Side-chain replacements in an antibody against an Ascaris globin

The starting design was an antibody Fv set against a largely helical face of the globin domain of the extracellular globin from Ascaris suum. All structures and binding changes described here were predicted by computer, not measured. Residues are numbered sequentially along each chain, without an antibody numbering scheme.

Target: CMKSLEHAKVDTSNEARQDGIDLYKHMFENYPPLRKYFKNREEYTAEDVQNDPFFAKQGQKILLACHVLCATYDDRETFNAYTRELLDRHARDHVHMPPEVWTDFWKLFEEYLGKKTTLDEPTKQAWHEIGREFAKEINKHGR

Starting design: VH: QVQLVQSGAEVKKPGASVKVSCKASGYTLTDGVIHWVRQAPGQGLEWMGYIDAGYDAIKYNEKFRGKATMTSDTSASTAYMELSSLRSDDTAVYYCARSNYQLSPLDYWGQGTTVTVSS VL: DIVMTQSPSTLSASVGDRVTITCKASQDIIIFLAWYQQKPGKAPKLLISDASTLQSGVPSRFSGSGSGTEFTLTISSLQPDDFATYFCQQYLWFPLTFGQGTKLEIK

In CDR-H2, heavy Tyr55 lay among target Thr103, Trp106, Lys107, His128, Gly131 and Arg132. Heavy Asp52 paired with target Lys107, while heavy Tyr50 and Lys59 engaged target Glu100. In CDR-H3, heavy Tyr101 hydrogen-bonded to target Glu111, and the backbone of heavy Gln102 and Leu103 bonded to target Asp104. The light chain covered target Pro32, Pro33, Lys36 and Glu42 and extended to target Pro98 and Glu100. Each round began from the best design so far.

In round 1, heavy V33L/Q102S with light Y91R left predicted binding about the same. Heavy Leu33 rested against target Lys107, which valine had only grazed, and heavy Ser102 added a hydrogen bond to target Asp104. However, light Arg91 gave up most of the tyrosine's contact with target Pro33, and heavy Tyr50 left target Glu100. Gains and losses may have cancelled, and the starting design was retained.

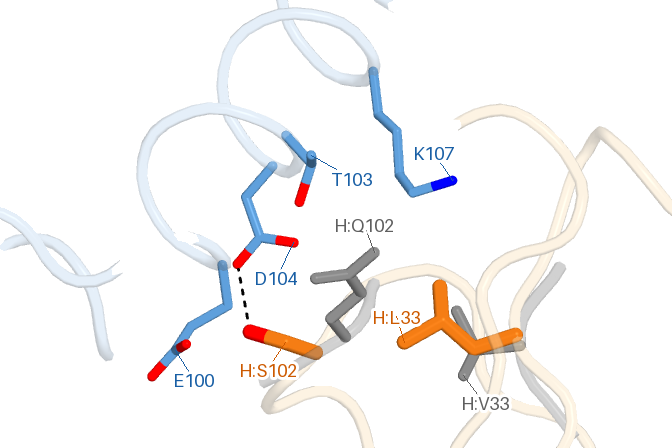
Heavy Q102S and V33L, with old side chains in gray, new ones in orange, and target Glu100, Thr103, Asp104 and Lys107 in blue. Throughout, dashed lines are the polar contacts of just the one model drawn; only those that persist from model to model count as bonds in the text.

Round 2 tried heavy V33Q, which came out far behind in the prediction. The valine had scarcely reached target Lys107, yet with glutamine the antibody could not be placed reliably. A longer, polar side chain may have disturbed the neighboring loops, though no dependable contacts were available to show this.

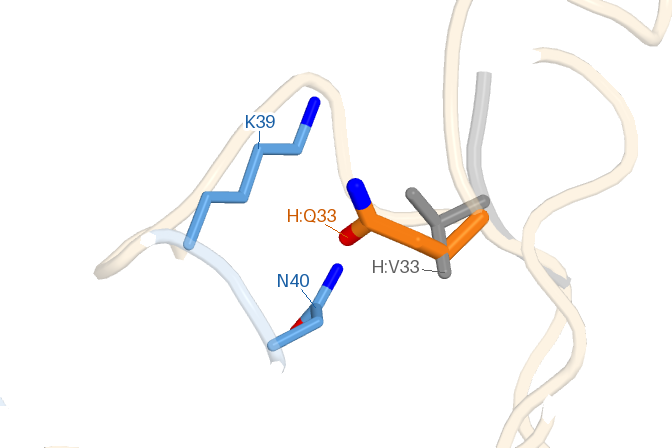
Heavy V33Q with target Lys39 and Asn40, the two binders superimposed.

In round 3, heavy N100V with light I30F/F32A was predicted to strengthen binding. Light Phe30 kept the isoleucine's contacts with target Lys36 and Glu42 and added target Pro33 and Arg35. The small light Ala32 still touched target Pro33 but released target Pro32, which light Ile31 picked up. Heavy Val100, like the asparagine before it, hardly met the globin. Because the replacements came together, none could be credited alone. All three were carried forward.

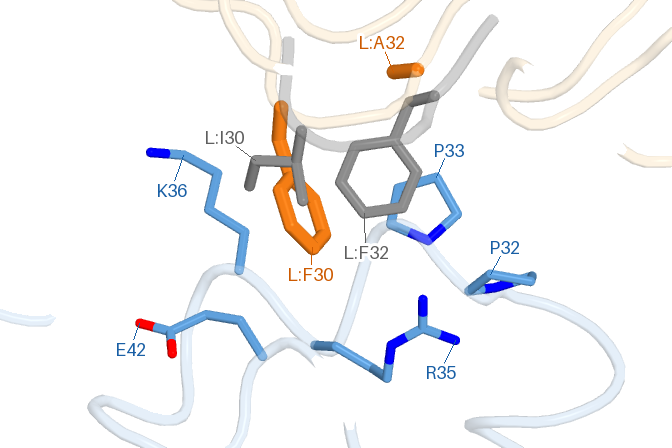
Light I30F/F32A beside target Pro32, Pro33, Arg35, Lys36 and Glu42.

Light W93Y, in round 4, came out level in the prediction. Tryptophan had rested on target Pro98, whereas tyrosine hydrogen-bonded to target Lys36. Trading nonpolar packing for a polar bond appeared to be an even exchange, and tryptophan stayed.

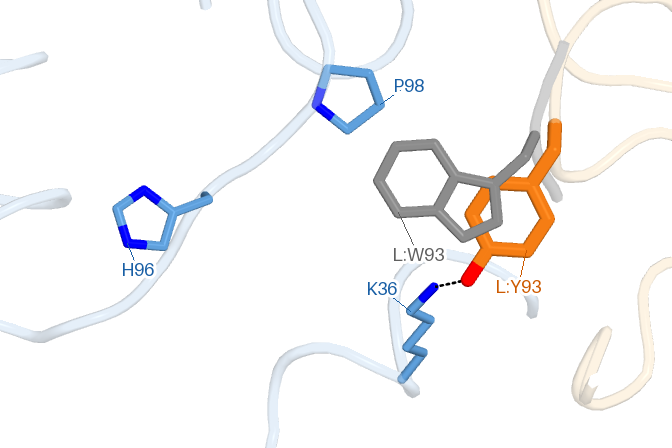
Light W93Y beside target Lys36, His96 and Pro98.

Round 5 combined heavy L103F with light F30I/I31Y and was predicted to weaken binding. Heavy Phe103 left target Pro98 and spread onto target Tyr31, Pro33 and Val101. Light Ile30 lost target Pro33, and light Tyr31 exchanged contact with target Pro32 and Pro33 for a hydrogen bond to target Glu43. A solvent-exposed hydrogen bond often repays little of the cost of lost packing, but the bulkier heavy-chain residue could equally have been responsible.

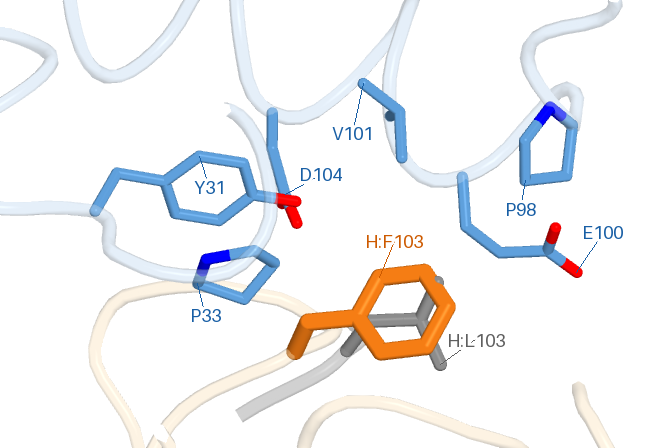
Heavy L103F among target Tyr31, Pro33, Pro98, Glu100, Val101 and Asp104.

In round 6, heavy G54R was predicted to weaken binding greatly. Glycine had made a backbone hydrogen bond to target Arg132. With arginine the antibody sat differently, forming salt bridges to target Glu85 and Asp88 while approaching the like charges of target Arg92 and Arg143. The original arrangement probably lacked room for so large a side chain, or relied on glycine's backbone flexibility.

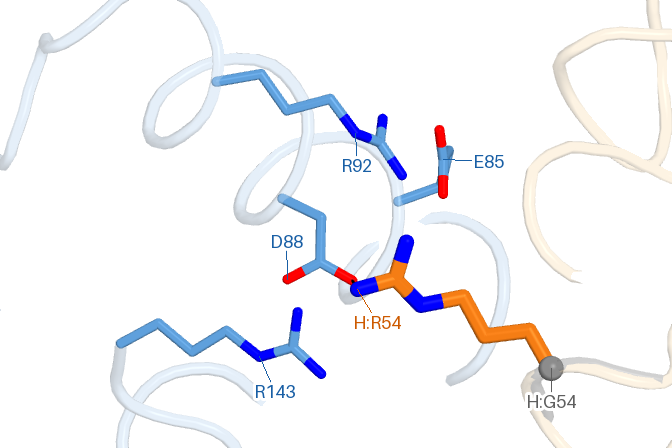
Heavy G54R with target Glu85, Asp88, Arg92 and Arg143, the two binders superimposed.

Round 7, heavy V100D/Y101H with light F30W, fell far behind in the prediction. Heavy His101 preserved most of the tyrosine's contacts, including the hydrogen bond to target Glu111, and light Trp30 lost only target Pro33. Elsewhere, the bonds from heavy Tyr50 to target Glu100 and from heavy Gly54 to target Arg132 disappeared. These changes did not readily explain so large a drop. Heavy Asp100 made little contact, but its charge may have been unwelcome in a loop facing target Asp104 and Glu111.

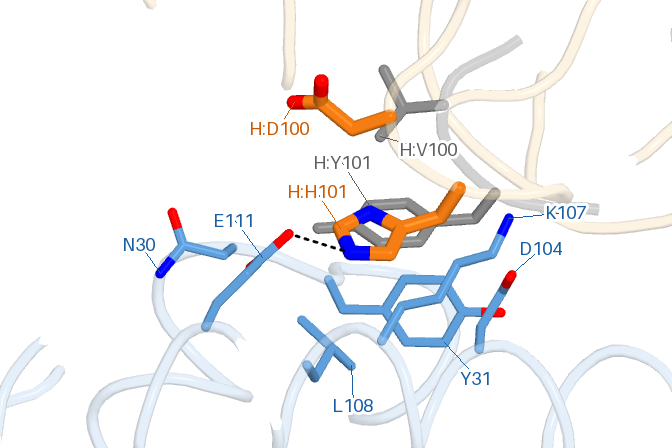
Heavy V100D/Y101H beside target Tyr31, Asp104, Lys107, Leu108 and Glu111.

Round 8 tested light F30I alone, and predicted binding was essentially unchanged. Isoleucine lost target Pro33 but still covered target Arg35, Lys36 and Glu42, whose side chains offer nonpolar stems beneath their charged tips. Phenylalanine was retained, although the result suggested that the gain in round 3 owed more to heavy N100V, light F32A or both.

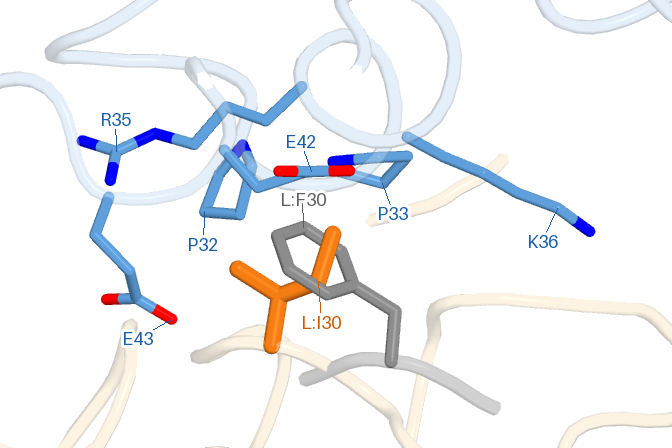
Light F30I beside target Pro33, Arg35, Lys36 and Glu42.

Heavy Y55H, in round 9, came out behind in the prediction. Tyrosine had spanned the helical surface from target Trp106 to Arg132, whereas histidine met target Ala81 and Arg84 in a different pose. The smaller, more polar ring was probably less able to hold that broad patch.

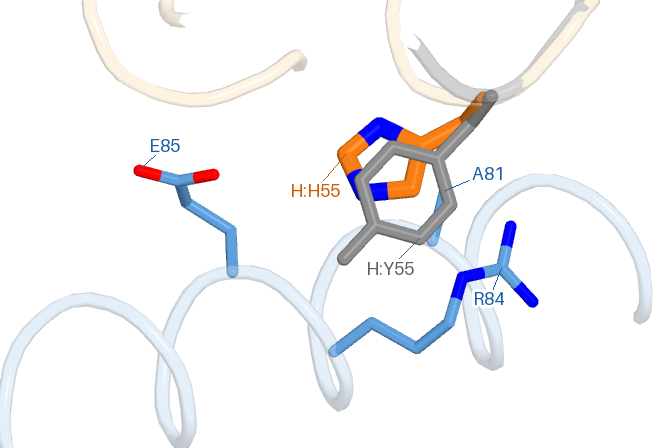
Heavy Y55H with target Ala81, Arg84 and Glu85, the two binders superimposed.

In round 10, heavy Y55F/Q102V with light F94S was predicted to weaken binding. Heavy Phe55 kept the tyrosine's neighbors except target Thr103, and heavy Val102 also left that threonine while retaining the backbone bond to target Asp104. Light Ser94 replaced packing against target Glu100 with a hydrogen bond, as heavy Tyr50 lost its own bond to that residue. Poorer coverage of this helix was a plausible cause, though no single replacement could be blamed.

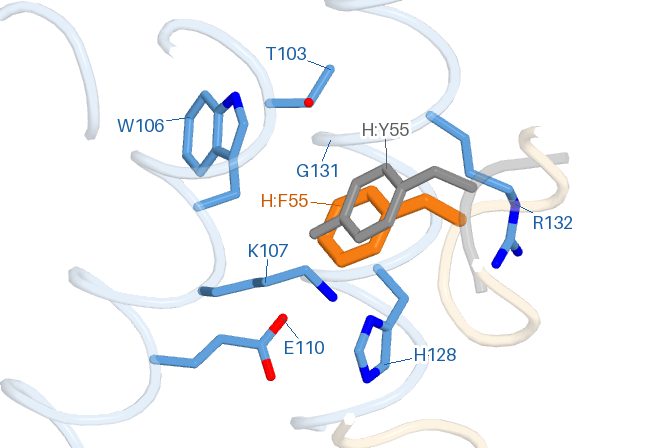
Heavy Y55F among target Thr103, Trp106, Lys107, His128, Gly131 and Arg132.

Round 11 introduced light L92E, which came out slightly behind in the prediction. Glutamate kept the leucine's contact with target Lys36 and added a salt bridge, while heavy Tyr55 and Leu103 lost some packing. Charged groups must shed water to pair, and this surface salt bridge may not have covered that cost.

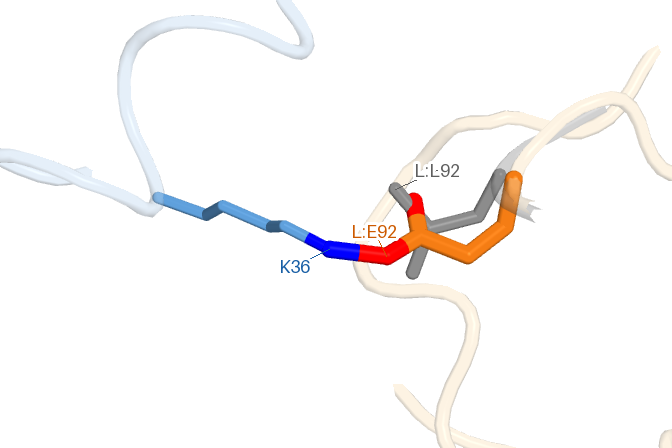
Light L92E beside target Lys36.

In round 12, heavy Y55Q/V100K with light F30K sharply weakened predicted binding. Of the patch that tyrosine had covered, heavy Gln55 touched only target Thr103 and Arg132. Heavy Lys100 remained at the margin, and light Lys30 gained a salt bridge to target Glu42 but lost target Pro33 and Arg35. Removal of the heavy Tyr55 ring was a likely contributor, in keeping with round 9, but its share could not be separated.

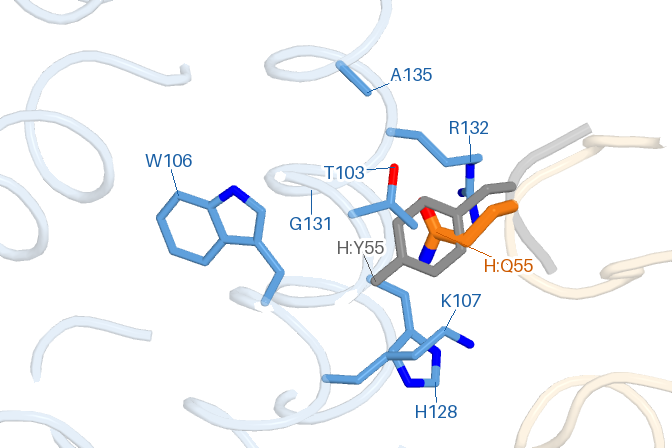
Heavy Y55Q with target Thr103, Trp106, Lys107, His128, Gly131 and Arg132.

Round 13 joined heavy L103Y to light D50L/F94R and finished far behind in the prediction. Heavy Tyr103 reached more of the globin than leucine had and hydrogen-bonded to target Glu100, while light Leu50 stayed on target Pro32. Light Arg94 formed a salt bridge with target Glu100, but both it and heavy Lys59 lay near target Arg143. Crowded positive charges, or excess bulk in CDR-H3, may have outweighed the new bonds.

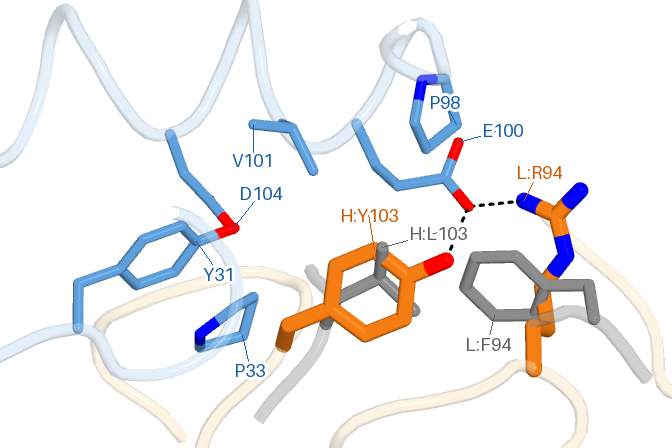
Heavy L103Y and light F94R beside target Tyr31, Pro33, Glu100, Val101 and Asp104.

Heavy Y55F/Q102P with light F30I, in round 14, was predicted to weaken binding greatly. No trustworthy pose emerged from which to read contacts. Proline was the natural suspect, since it restricts the loop and lacks the backbone NH with which heavy Gln102 presumably bonded to target Asp104. The other replacements had each appeared earlier without so severe an effect.

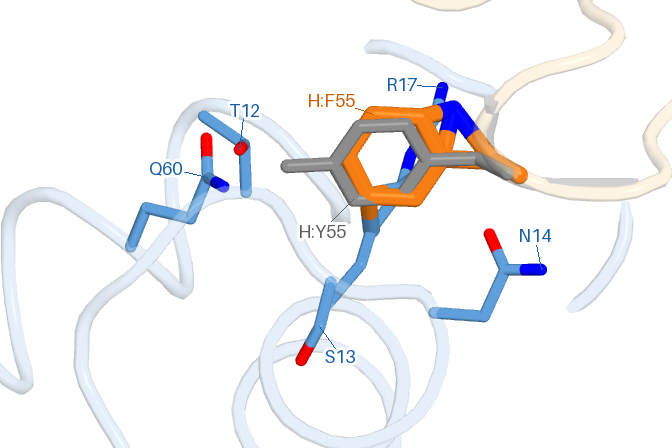
Heavy Y55F with target Thr12, Ser13, Asn14, Arg17 and Gln60, the two binders superimposed.

Round 15 tried heavy Y101R, which was predicted to bind about as well as the best design so far. Like tyrosine, arginine lay along target Tyr31, Asp104, Lys107 and Leu108. It also formed a salt bridge to target Glu111 and bonded to the backbone of target Asn30. A long side chain with a hydrogen-donating tip apparently could stand in for the ring, even though heavy Tyr50 lost target Glu100. Tyrosine was kept.

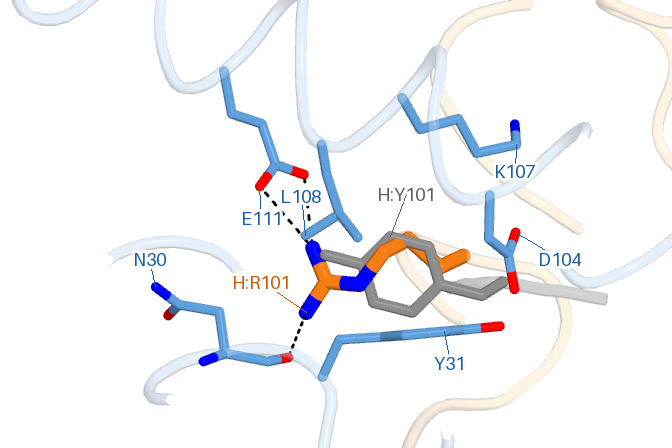
Heavy Y101R among target Asn30, Tyr31, Asp104, Lys107, Leu108 and Glu111.

In round 16, light F94L came out slightly ahead in the prediction. Leucine rested against target Glu100 just as phenylalanine had. Heavy Leu103 gained a backbone bond to target Tyr31 and left target Pro98, while heavy Gly54 lost its bond to target Arg132. The contacts gave no clear reason for the small gain, though leucine may have fitted more easily. It was carried forward.

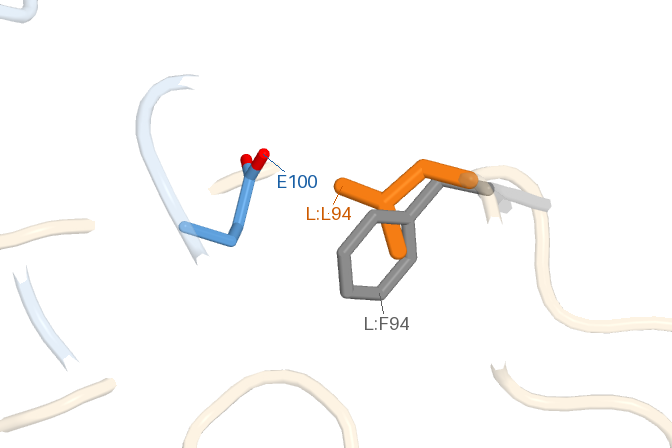
Light F94L beside target Glu100.

Light A32L, in round 17, was predicted to strengthen binding slightly. Alanine had touched only target Pro33, whereas leucine also reached target Pro32, and light Phe30 and Ile31 gave up their contacts with target Pro33. Proline rings offer a nonpolar surface suited to leucine. The original phenylalanine had touched both prolines too, so shape may have mattered as well as reach. This replacement also joined the best design so far.

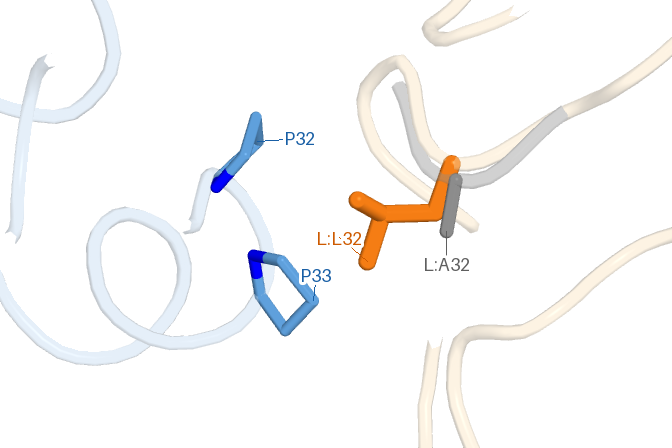
Light A32L beside target Pro32 and Pro33.

Round 18 combined heavy Y55I/Q102P with light L32F and came out far behind in the prediction. The antibody's placement was too uncertain to interpret. As in round 14, proline may have removed a backbone bond to target Asp104, but the loss of the heavy Tyr55 ring and the change in the light chain could also have contributed.

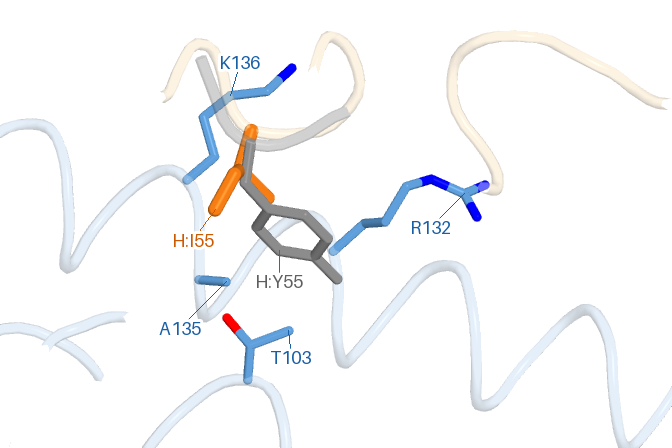
Heavy Y55I with target Thr103, Arg132, Ala135 and Lys136, the two binders superimposed.

The best design overall was that of round 17, carrying heavy N100V and light I30F/F32L/F94L relative to the start. It came out far ahead of the starting design in the prediction, with a confidently modelled interface.

Final design: VH: QVQLVQSGAEVKKPGASVKVSCKASGYTLTDGVIHWVRQAPGQGLEWMGYIDAGYDAIKYNEKFRGKATMTSDTSASTAYMELSSLRSDDTAVYYCARSVYQLSPLDYWGQGTTVTVSS VL: DIVMTQSPSTLSASVGDRVTITCKASQDIFILLAWYQQKPGKAPKLLISDASTLQSGVPSRFSGSGSGTEFTLTISSLQPDDFATYFCQQYLWLPLTFGQGTKLEIK

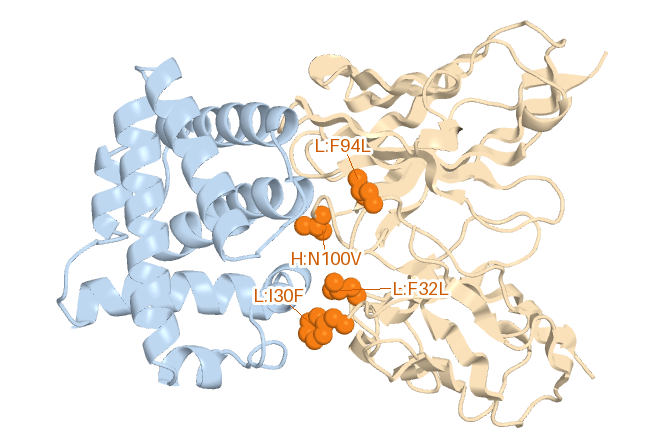
The whole final complex, with the target in pale blue, the binder in pale orange and the side chains that differ from the start as orange spheres.

Taken together, the predictions favored a heavy chain anchored by Tyr55 against target Trp106, Lys107 and Arg132, with glycine at heavy position 54 and a nonpolar residue at heavy position 33. They favored backbone bonds from heavy positions 102 and 103 to target Asp104, and tyrosine or arginine at heavy position 101 to reach target Glu111. Valine served at heavy position 100, although its contribution was never isolated. On the light chain they favored nonpolar side chains: phenylalanine or isoleucine at position 30 along target Arg35, Lys36 and Glu42, leucine at 32 over target Pro32 and Pro33, leucine at 92 against target Lys36, and leucine at 94 beside target Glu100.

The predictions disfavored heavy Gln33, Arg54 and His55 and, mildly, light Glu92. On the less direct evidence of combined replacements, they also argued against proline at heavy position 102, a charge at heavy position 100 and an aromatic ring at heavy position 103. Although this face of the globin is rich in charged residues, no replacement that formed its own salt bridge came out ahead, and the predictions leaned instead toward well-fitted nonpolar packing around the existing polar anchors.